The binder covers a surface of strands, helices and loops on a nuclear transport factor 2 family protein from Pseudomonadota, where hydrophobic side chains lie among charged ones.

Target sequence: MDKNALSLIHSQLHQYFDALYFCDVNRLQQVFHPDAIYINATDHPLSKLEMASYFSIVEKRIPPASQNALRQDKVVSINLIHERLAIVHVECAIQPKYFYDALTLIYEHQQWKIISKVFQYEIL

The starting design is a 90-residue minibinder with three helices: NKKKKKKGVSEEELEEMIKELKKEIKKAMKYVIEELKEKYGEDNKEKVEEIVKAARRQFNRILKLLRETGDYEQAKNLMLMYAQNFVHDP

Predicted complex (target, then binder):
């Protein structure tokens, strides 16, 4: 397993978790590919968002950090596929929900970027 | 991590805070219900009812938190955060 790729992916995932906890859209924009897919797979019909709409929602959120909300960030698995693709399972709490994220990351322009976020959630 | 209790709030002041937060919760519940009905439509009534039930439970917990801490701004901000998060996904 490529230790450099794994380390870089972990760094991006930590930025992702922090971006959501602090509602930091600048960090979020740095970890997401601008053409990334966003799909809520718990609810029907499926809810899709364009990146600009997703970032706008996060920007307007009350940050979990402002409420000292308990963090339950978890990297469950990272599966490198060949050289420039990774399939990642992460979980996190954004109260009152707990999220199970299926993330696809691609390596492009010397950075790992999220190209797909498909998730389910449960209510805590 | 026990929450810090705010002392110096009279029982009369606390009851007024509770009364005011209940008013805000009614507005938040209306917002959640209206947004979820628009998002899921009439064909997903059971899902909307499930989320509304969870929201009532969480808002009752926030009222209990306010009674325990006397910190109105904390409770209101938490209530608003939860209302947003019942409607929108991060």
């Amino acid at each position: 397993m490529d230790k450099n790729a794994l380390s870089l992916i972990h760094s991006q995932l930590h930025q992702y978790f922090d971006a959501l906890y602090f509602c930091d859209v600048n960090r979020l924009q740095q970890v997401f590919h601008p053409d990334a897919i966003y799909i809520n797979a718990t609810d029907h019909p499926l809810s899709k968002l364009e990146m600009a709409s997703y970032f706008s929602i996060v920007e307007k959120r009350i940050p979990p950090a402002s409420q000292n909300a308990l963090r339950q960030d978890k990297v469950v698995s990272i599966n490198l596929i060949h050289e420039r693709l990774a399939i990642v399972h992460v979980e996190c709490a954004i109260q009152p929900k707990y999220f199970y994220d299926a993330l696809t990351l691609i390596y492009e322009h010397q950075q790992w970027k999220i190209i797909s976020k498909v998730f389910q959630y449960e209510i805590l | 991590n026990k929450k810090k209790k705010k002392k110096g709030v009279s029982e009369e002041e606390l009851e007024e805070m509770i009364k005011e937060l209940k008013k805000e919760i009614k507005k938040a519940m209306k917002y959640v219900i209206e947004e979820l009905k628009e998002k899921y439509g009439e064909d997903n009534k059971e899902k909307v009812e499930e989320i509304v039930k969870a929201a009532r439970r969480q808002f009752n917990r926030i009222l209990k938190l306010l009674r325990e801490t006397g910190d109105y701004e904390q409770a209101k901000n938490l209530m608003l955060m939860y209302a947003q998060n019942f409607v929108h996904d991060p």

Every verdict on binding is a prediction from a modeled interface, so structures and outcomes alike are computed, not measured. Each mutant carries replacements in the current lead, the best binder so far, and is compared with it.

## Mutant 1

Q: Does methionine 81 to glutamine affect how the binder binds?

A: It seems to: predicted binding weakens. In helix 3, Met81 rests against target Ile62 and Gln67. The mutant cannot be placed reliably, so its contacts are unknown, but a polar amide is plausibly a poorer neighbor for isoleucine. Met81 stays.

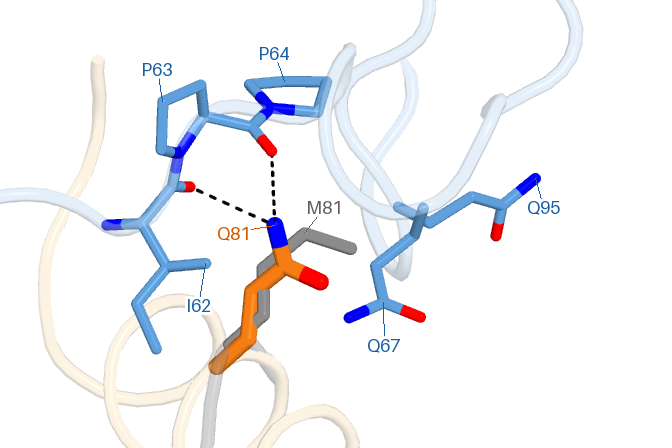
Methionine 81 to glutamine near target Ile62 and Gln67, with the old side chain gray, the new one orange and target residues blue. Throughout, dashed lines are the polar contacts of just the one model drawn; only those that persist from model to model count as bonds in the text.

## Mutant 2

Q: Would tyrosine 82 to tryptophan with phenylalanine 86 to methionine be preferred over the current lead?

A: No, the lead is predicted to bind better. Its two helix 3 rings share target Pro96, with Tyr82 also meeting target Gln95 and Phe86 target Ile123. Reshaping this pair may spoil the fit, but no dependable complex emerges, and neither replacement can be blamed alone.

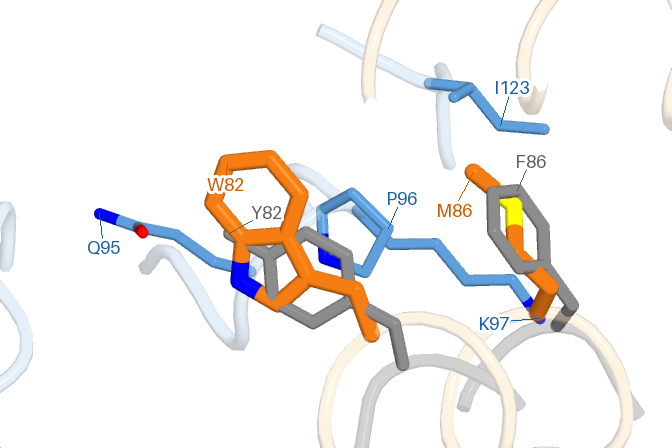
Tyrosine 82 to tryptophan and phenylalanine 86 to methionine, with target Gln95, Pro96 and Ile123.

## Mutant 3

Q: Do asparagine 1 to serine and histidine 88 to phenylalanine weaken the interaction?

A: No, the modeled interaction tightens. Binder position 1 has no lasting target contact either way. In the binder's tail, His88 only grazes target Ile57, Arg61 and Lys97, whereas Phe88 settles against Ile57. A nonpolar ring on a hydrophobic side chain is the likelier source of the gain. Both replacements enter the lead.

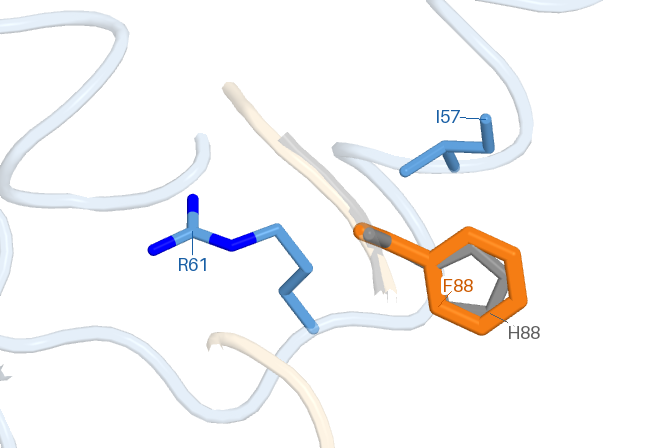
Histidine 88 to phenylalanine, with target Ile57 and Arg61.

## Mutant 4

Q: Do isoleucine 51 to leucine, tyrosine 82 to phenylalanine and asparagine 85 to glutamate push affinity up or down?

A: Down, by prediction, so the lead stands. Leu51 loses a faint touch on target Tyr121 and Ile123, while Phe82 keeps the tyrosine's packing. Glu85 forms salt bridges with target Arg61 and Lys97 but gives up a hydrogen bond to the target's Gln95 backbone. Nearby, binder Asp89 loses its bonds to target Tyr38 and Asn40. The new charge pairs may not repay those losses.

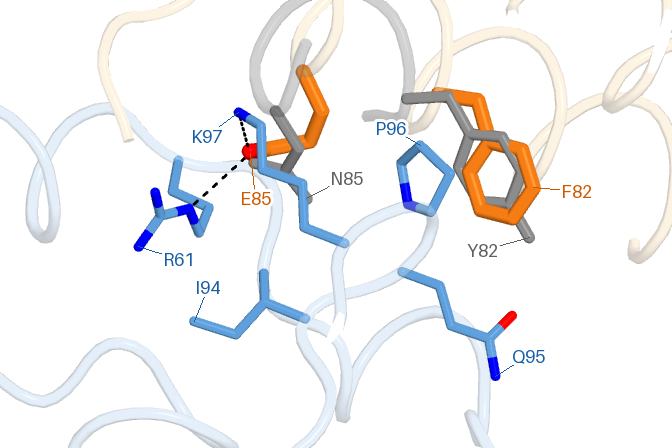
Asparagine 85 to glutamate and tyrosine 82 to phenylalanine, with target Arg61, Gln95, Pro96 and Lys97.

## Mutant 5

Q: Do serine 1 to asparagine and isoleucine 18 to valine affect binding?

A: They don't appear to in the prediction, and neither is kept. Neither position holds on to the target. Since restoring Asn1 shows no cost here, Phe88 looks more firmly responsible for the earlier gain.

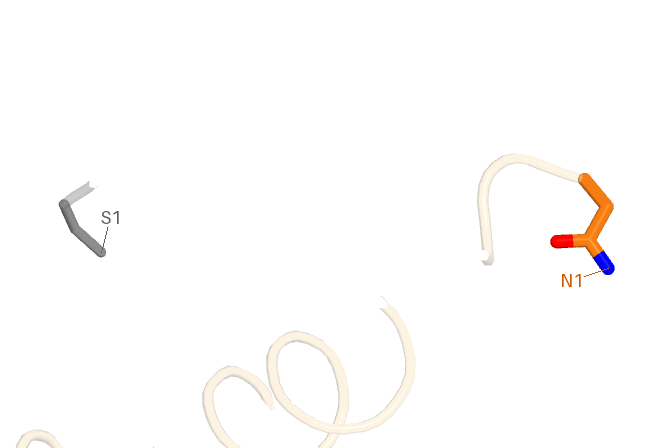
Serine 1 to asparagine, with the old binder laid onto the new pose and no target residue near enough to draw.

## Mutant 6

Q: Would lysine 2 to histidine with glutamine 58 to valine be preferred over the lead?

A: No; neither design is predicted to bind better. Binder position 2 makes no stable contact. In helix 2, Val58 still leans on target Pro96 but lacks glutamine's hydrogen bond to the backbone of target Leu124, which suggests that bond adds little. The lead is unchanged.

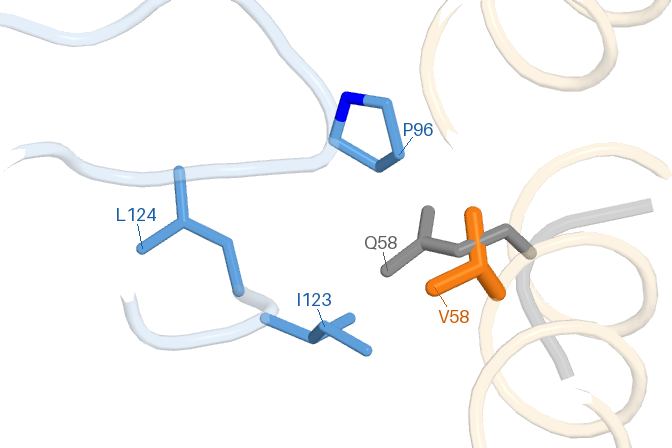
Glutamine 58 to valine, with target Pro96, Ile123 and Leu124.

## Mutant 7

Q: Does asparagine 44 to glutamine weaken the interaction?

A: No, the computed interaction is essentially unaffected. From the loop after helix 1, either amide reaches the backbone of target His44. A new backbone hydrogen bond from binder Phe88 to target Arg61 brings no evident benefit, and the lead stands.

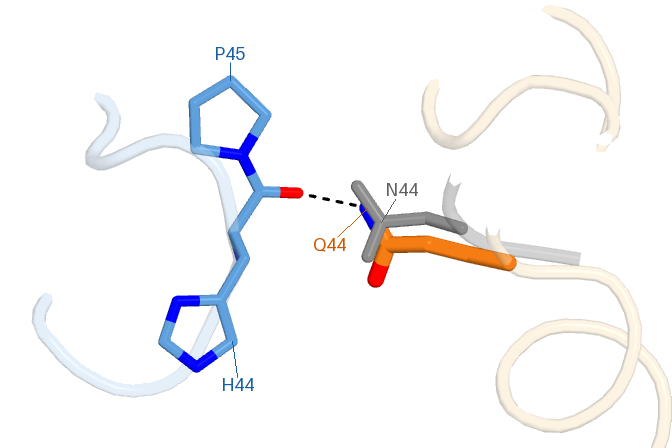
Asparagine 44 to glutamine, with target His44 and Pro45.

## Mutant 8

Q: Which way would you expect leucine 80 to alanine to push affinity?

A: Neither way, the prediction suggests. Both side chains merely brush target Ile62 from helix 3, so leucine's bulk seems dispensable. Binder Ile51 gains packing against target Ile123, but the mutant is not adopted.

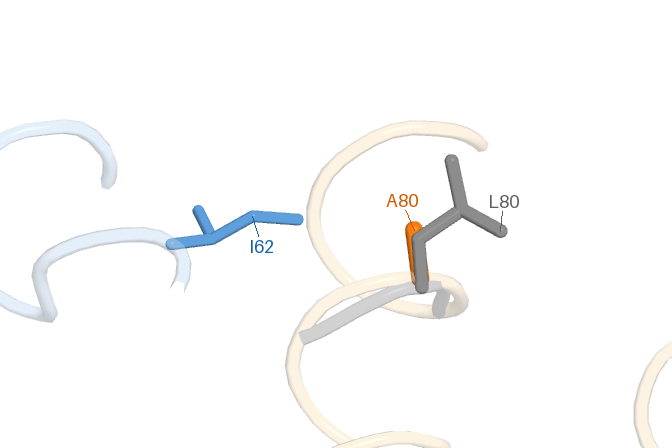
Leucine 80 to alanine, with target Ile62.

## Mutant 9

Q: Do lysine 47 to alanine, isoleucine 51 to valine and tyrosine 82 to arginine affect binding?

A: They seem to: predicted binding weakens, and all are dropped. Ala47 loses the salt bridge from helix 2 to target Asp43, although binder Lys39 takes one up. Val51 meets target Ile123, and Arg82 still lies against target Gln95 and Pro96. Losing the lysine or the aromatic ring could explain the decline, as could binder Gln84's lost packing against target Ile62.

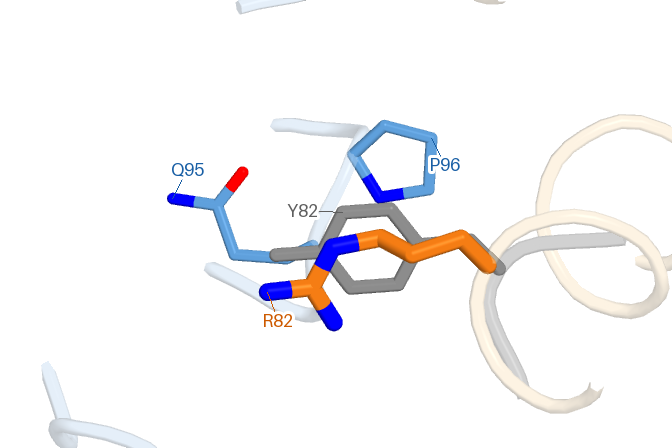
Tyrosine 82 to arginine, with target Gln95 and Pro96.

## Mutant 10

Q: Would lysine 2 to threonine with phenylalanine 86 to arginine be preferred over the lead?

A: No, the lead is predicted to bind far better. The mutant's placement is uncertain, but binder position 2 has already tolerated a change, so suspicion falls on Arg86. It puts a positive charge where a ring met target Pro96, close to the target's positive Lys97.

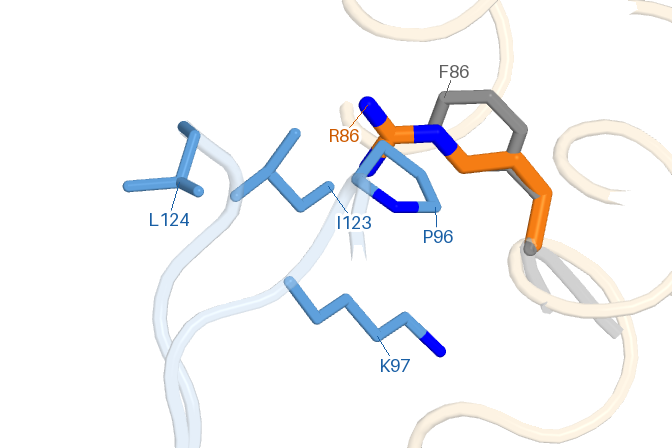
Phenylalanine 86 to arginine, laid onto the earlier design's pose, with target Pro96, Lys97 and Ile123.

## Mutant 11

Q: Do asparagine 44 to glutamine, leucine 80 to alanine and proline 90 to isoleucine weaken the interaction?

A: No, it is predicted to tighten, and all three enter the lead. At the binder's tip, Pro90 lies against target Arg61, Ile94 and Phe99. Ile90 keeps the first two, reaches target Leu20 and Val58, and adds a backbone hydrogen bond to target Tyr54. Gln44 adds packing against target His44, while Ala80 still skims target Ile62. Those two replacements were each neutral alone, which points to Ile90, probably because it fills a hydrophobic pocket better.

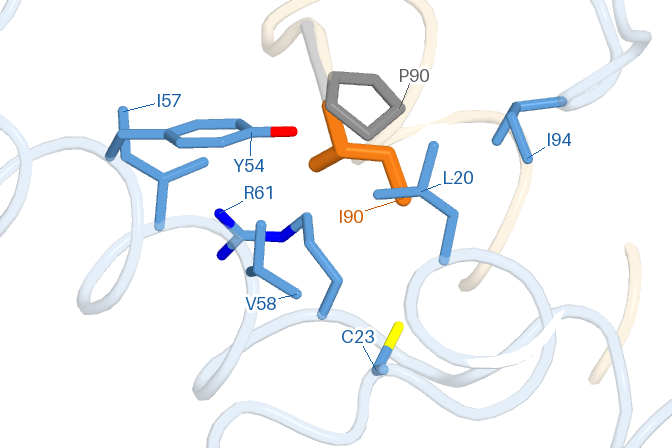
Proline 90 to isoleucine, with target Leu20, Tyr54, Val58, Arg61 and Ile94.

## Mutant 12

Q: Do tyrosine 82 to phenylalanine and phenylalanine 86 to tyrosine push affinity up or down?

A: Neither direction, it seems from the prediction, so the lead stays. Both rings still cover target Pro96, and Phe82 retains target Gln95. This patch apparently cares about the rings and little about which bears a hydroxyl. Phe82 thus looks an unlikely cause of mutant 4's decline.

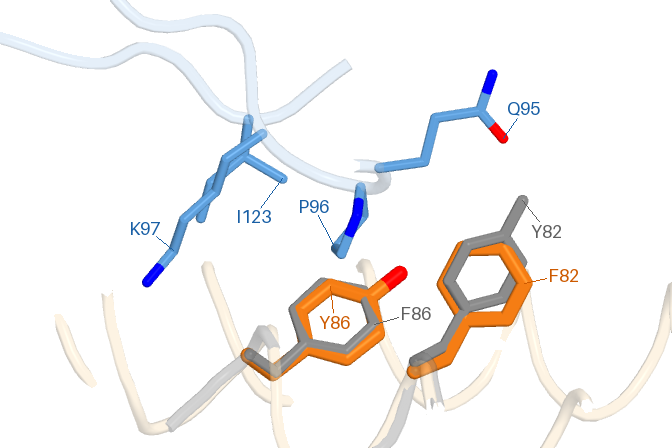
Tyrosine 82 to phenylalanine and phenylalanine 86 to tyrosine, with target Gln95 and Pro96.

## Mutant 13

Q: Does asparagine 77 to glycine affect binding?

A: It seems to: predicted binding improves, and Gly77 joins the lead. Either residue hardly reaches target Gln67, so direct contact does not explain it. Elsewhere, binder Leu78 gains a backbone hydrogen bond to target Gln67, binder Met81 reaches target Pro64, and binder Gln58 bonds to target Leu124. Removing the side chain may let helix 3 settle closer.

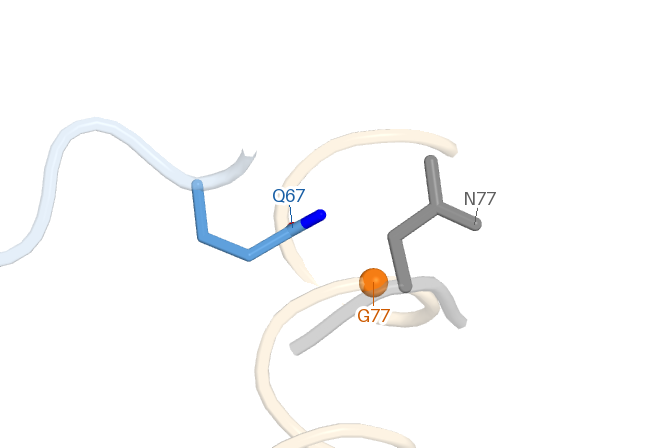
Asparagine 77 to glycine, with target Gln67.

## Mutant 14

Q: Would a mutant with lysine 39 to asparagine, methionine 81 to valine and phenylalanine 88 to tryptophan be preferred?

A: No, the lead is predicted to bind far better. There, Lys39 pairs with target Asp43, Met81 spans target Ile62, Pro64 and Gln67, and Phe88 covers target Ile57 and Arg61. Asparagine lacks the charge, valine may be too short and tryptophan too large. Without a trustworthy structure, these remain guesses.

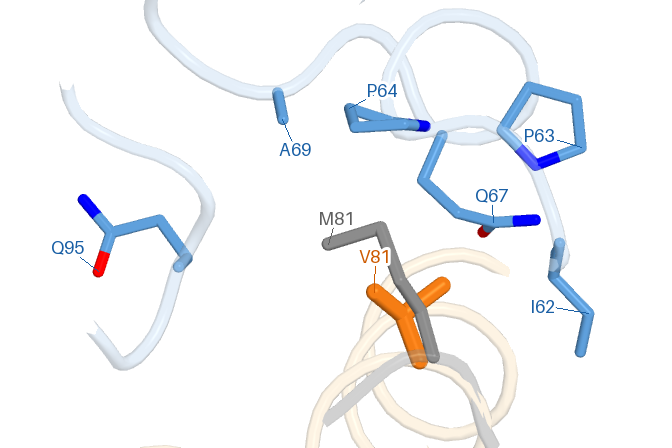
Methionine 81 to valine, with target Ile62, Pro64 and Gln67.

## Mutant 15

Q: Do tyrosine 40 to lysine, valine 87 to tyrosine and isoleucine 90 to glutamine weaken the interaction?

A: Yes, greatly, in the prediction, and none is kept. Lys40 pairs with target Asp43, but binder Lys39 and Lys47 lose their bridges to it, and the tyrosine's bond to target Tyr121 disappears. Tyr87 loses valine's slight touch on target Lys97. Gln90 hydrogen-bonds to target Asp101 and Lys117 while leaving target Val58, Arg61 and Ile94. Burying an amide there is plausibly costly, though the blame may be shared.

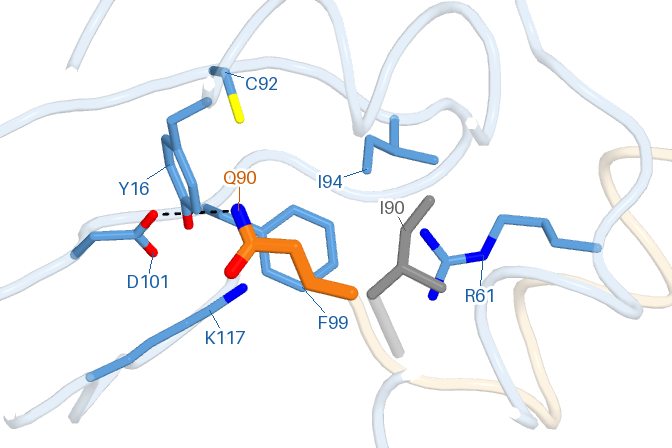
Isoleucine 90 to glutamine, with target Ile94, Phe99, Asp101 and Lys117.

## Mutant 16

Q: Would you expect glutamate 35 to glycine to push affinity up or down?

A: Down, as modeled, so Glu35 stays. Neither residue engages the target, yet binder Phe88 loses its packing against target Ile57 and Arg61, and binder Asp89 its bond to target Tyr38. Glycine may loosen helix 1, but the contacts do not show how that would reach the tail.

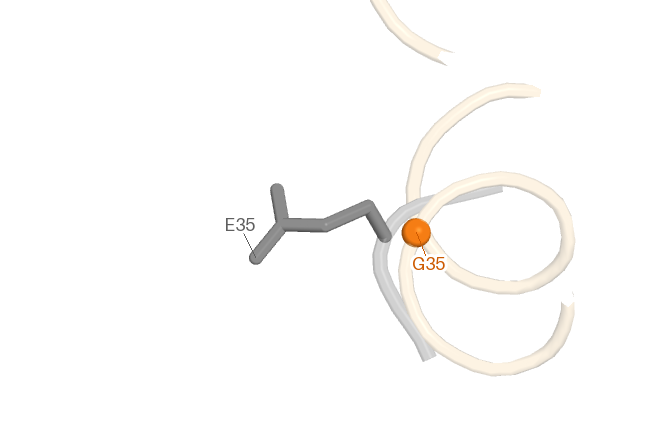
Glutamate 35 to glycine, with no target residue near enough to draw.

## The final design

Mutant 13 is the overall best, with a confidently modeled interface and far better predicted binding than the start. It carries Ser1, Gln44, Gly77, Ala80, Phe88 and Ile90.

Final sequence: SKKKKKKGVSEEELEEMIKELKKEIKKAMKYVIEELKEKYGEDQKEKVEEIVKAARRQFNRILKLLRETGDYEQAKGLMAMYAQNFVFDI

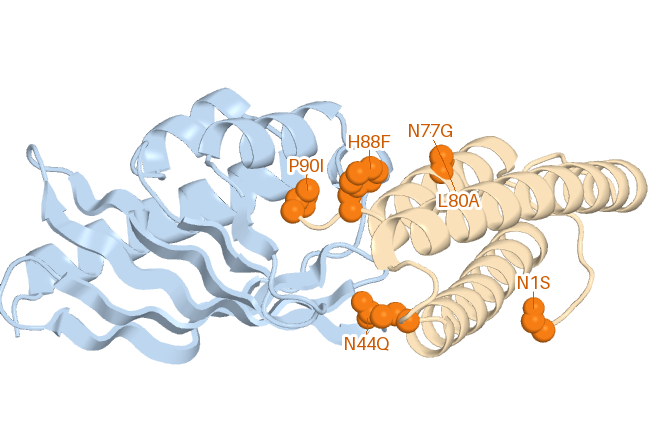
The whole final complex, with the target pale blue, the binder pale orange and side chains that differ from the start as orange spheres.

## What the target wants

The predictions favor an interface carried by helix 3 and the tail. They prefer isoleucine at binder position 90, among target Leu20, Val58 and Ile94, and phenylalanine at 88, against target Ile57. They also favor methionine at 81 beside target Ile62, phenylalanine or tyrosine at 82 and 86 over target Pro96, and glycine at 77.

Polar contacts accompany this packing. Binder Asn85 bonds to target Gln95, binder Asp89 to target Tyr38, Asn40 and Lys97, and binder Lys39, Tyr40 and Lys47 to target Asp43.

The predictions disfavor glutamine at binder position 81 and glycine at 35. Less certainly, because they come with other replacements, they disfavor arginine at 82 or 86, glutamate at 85, glutamine at 90, valine at 81 and tryptophan at 82 or 88.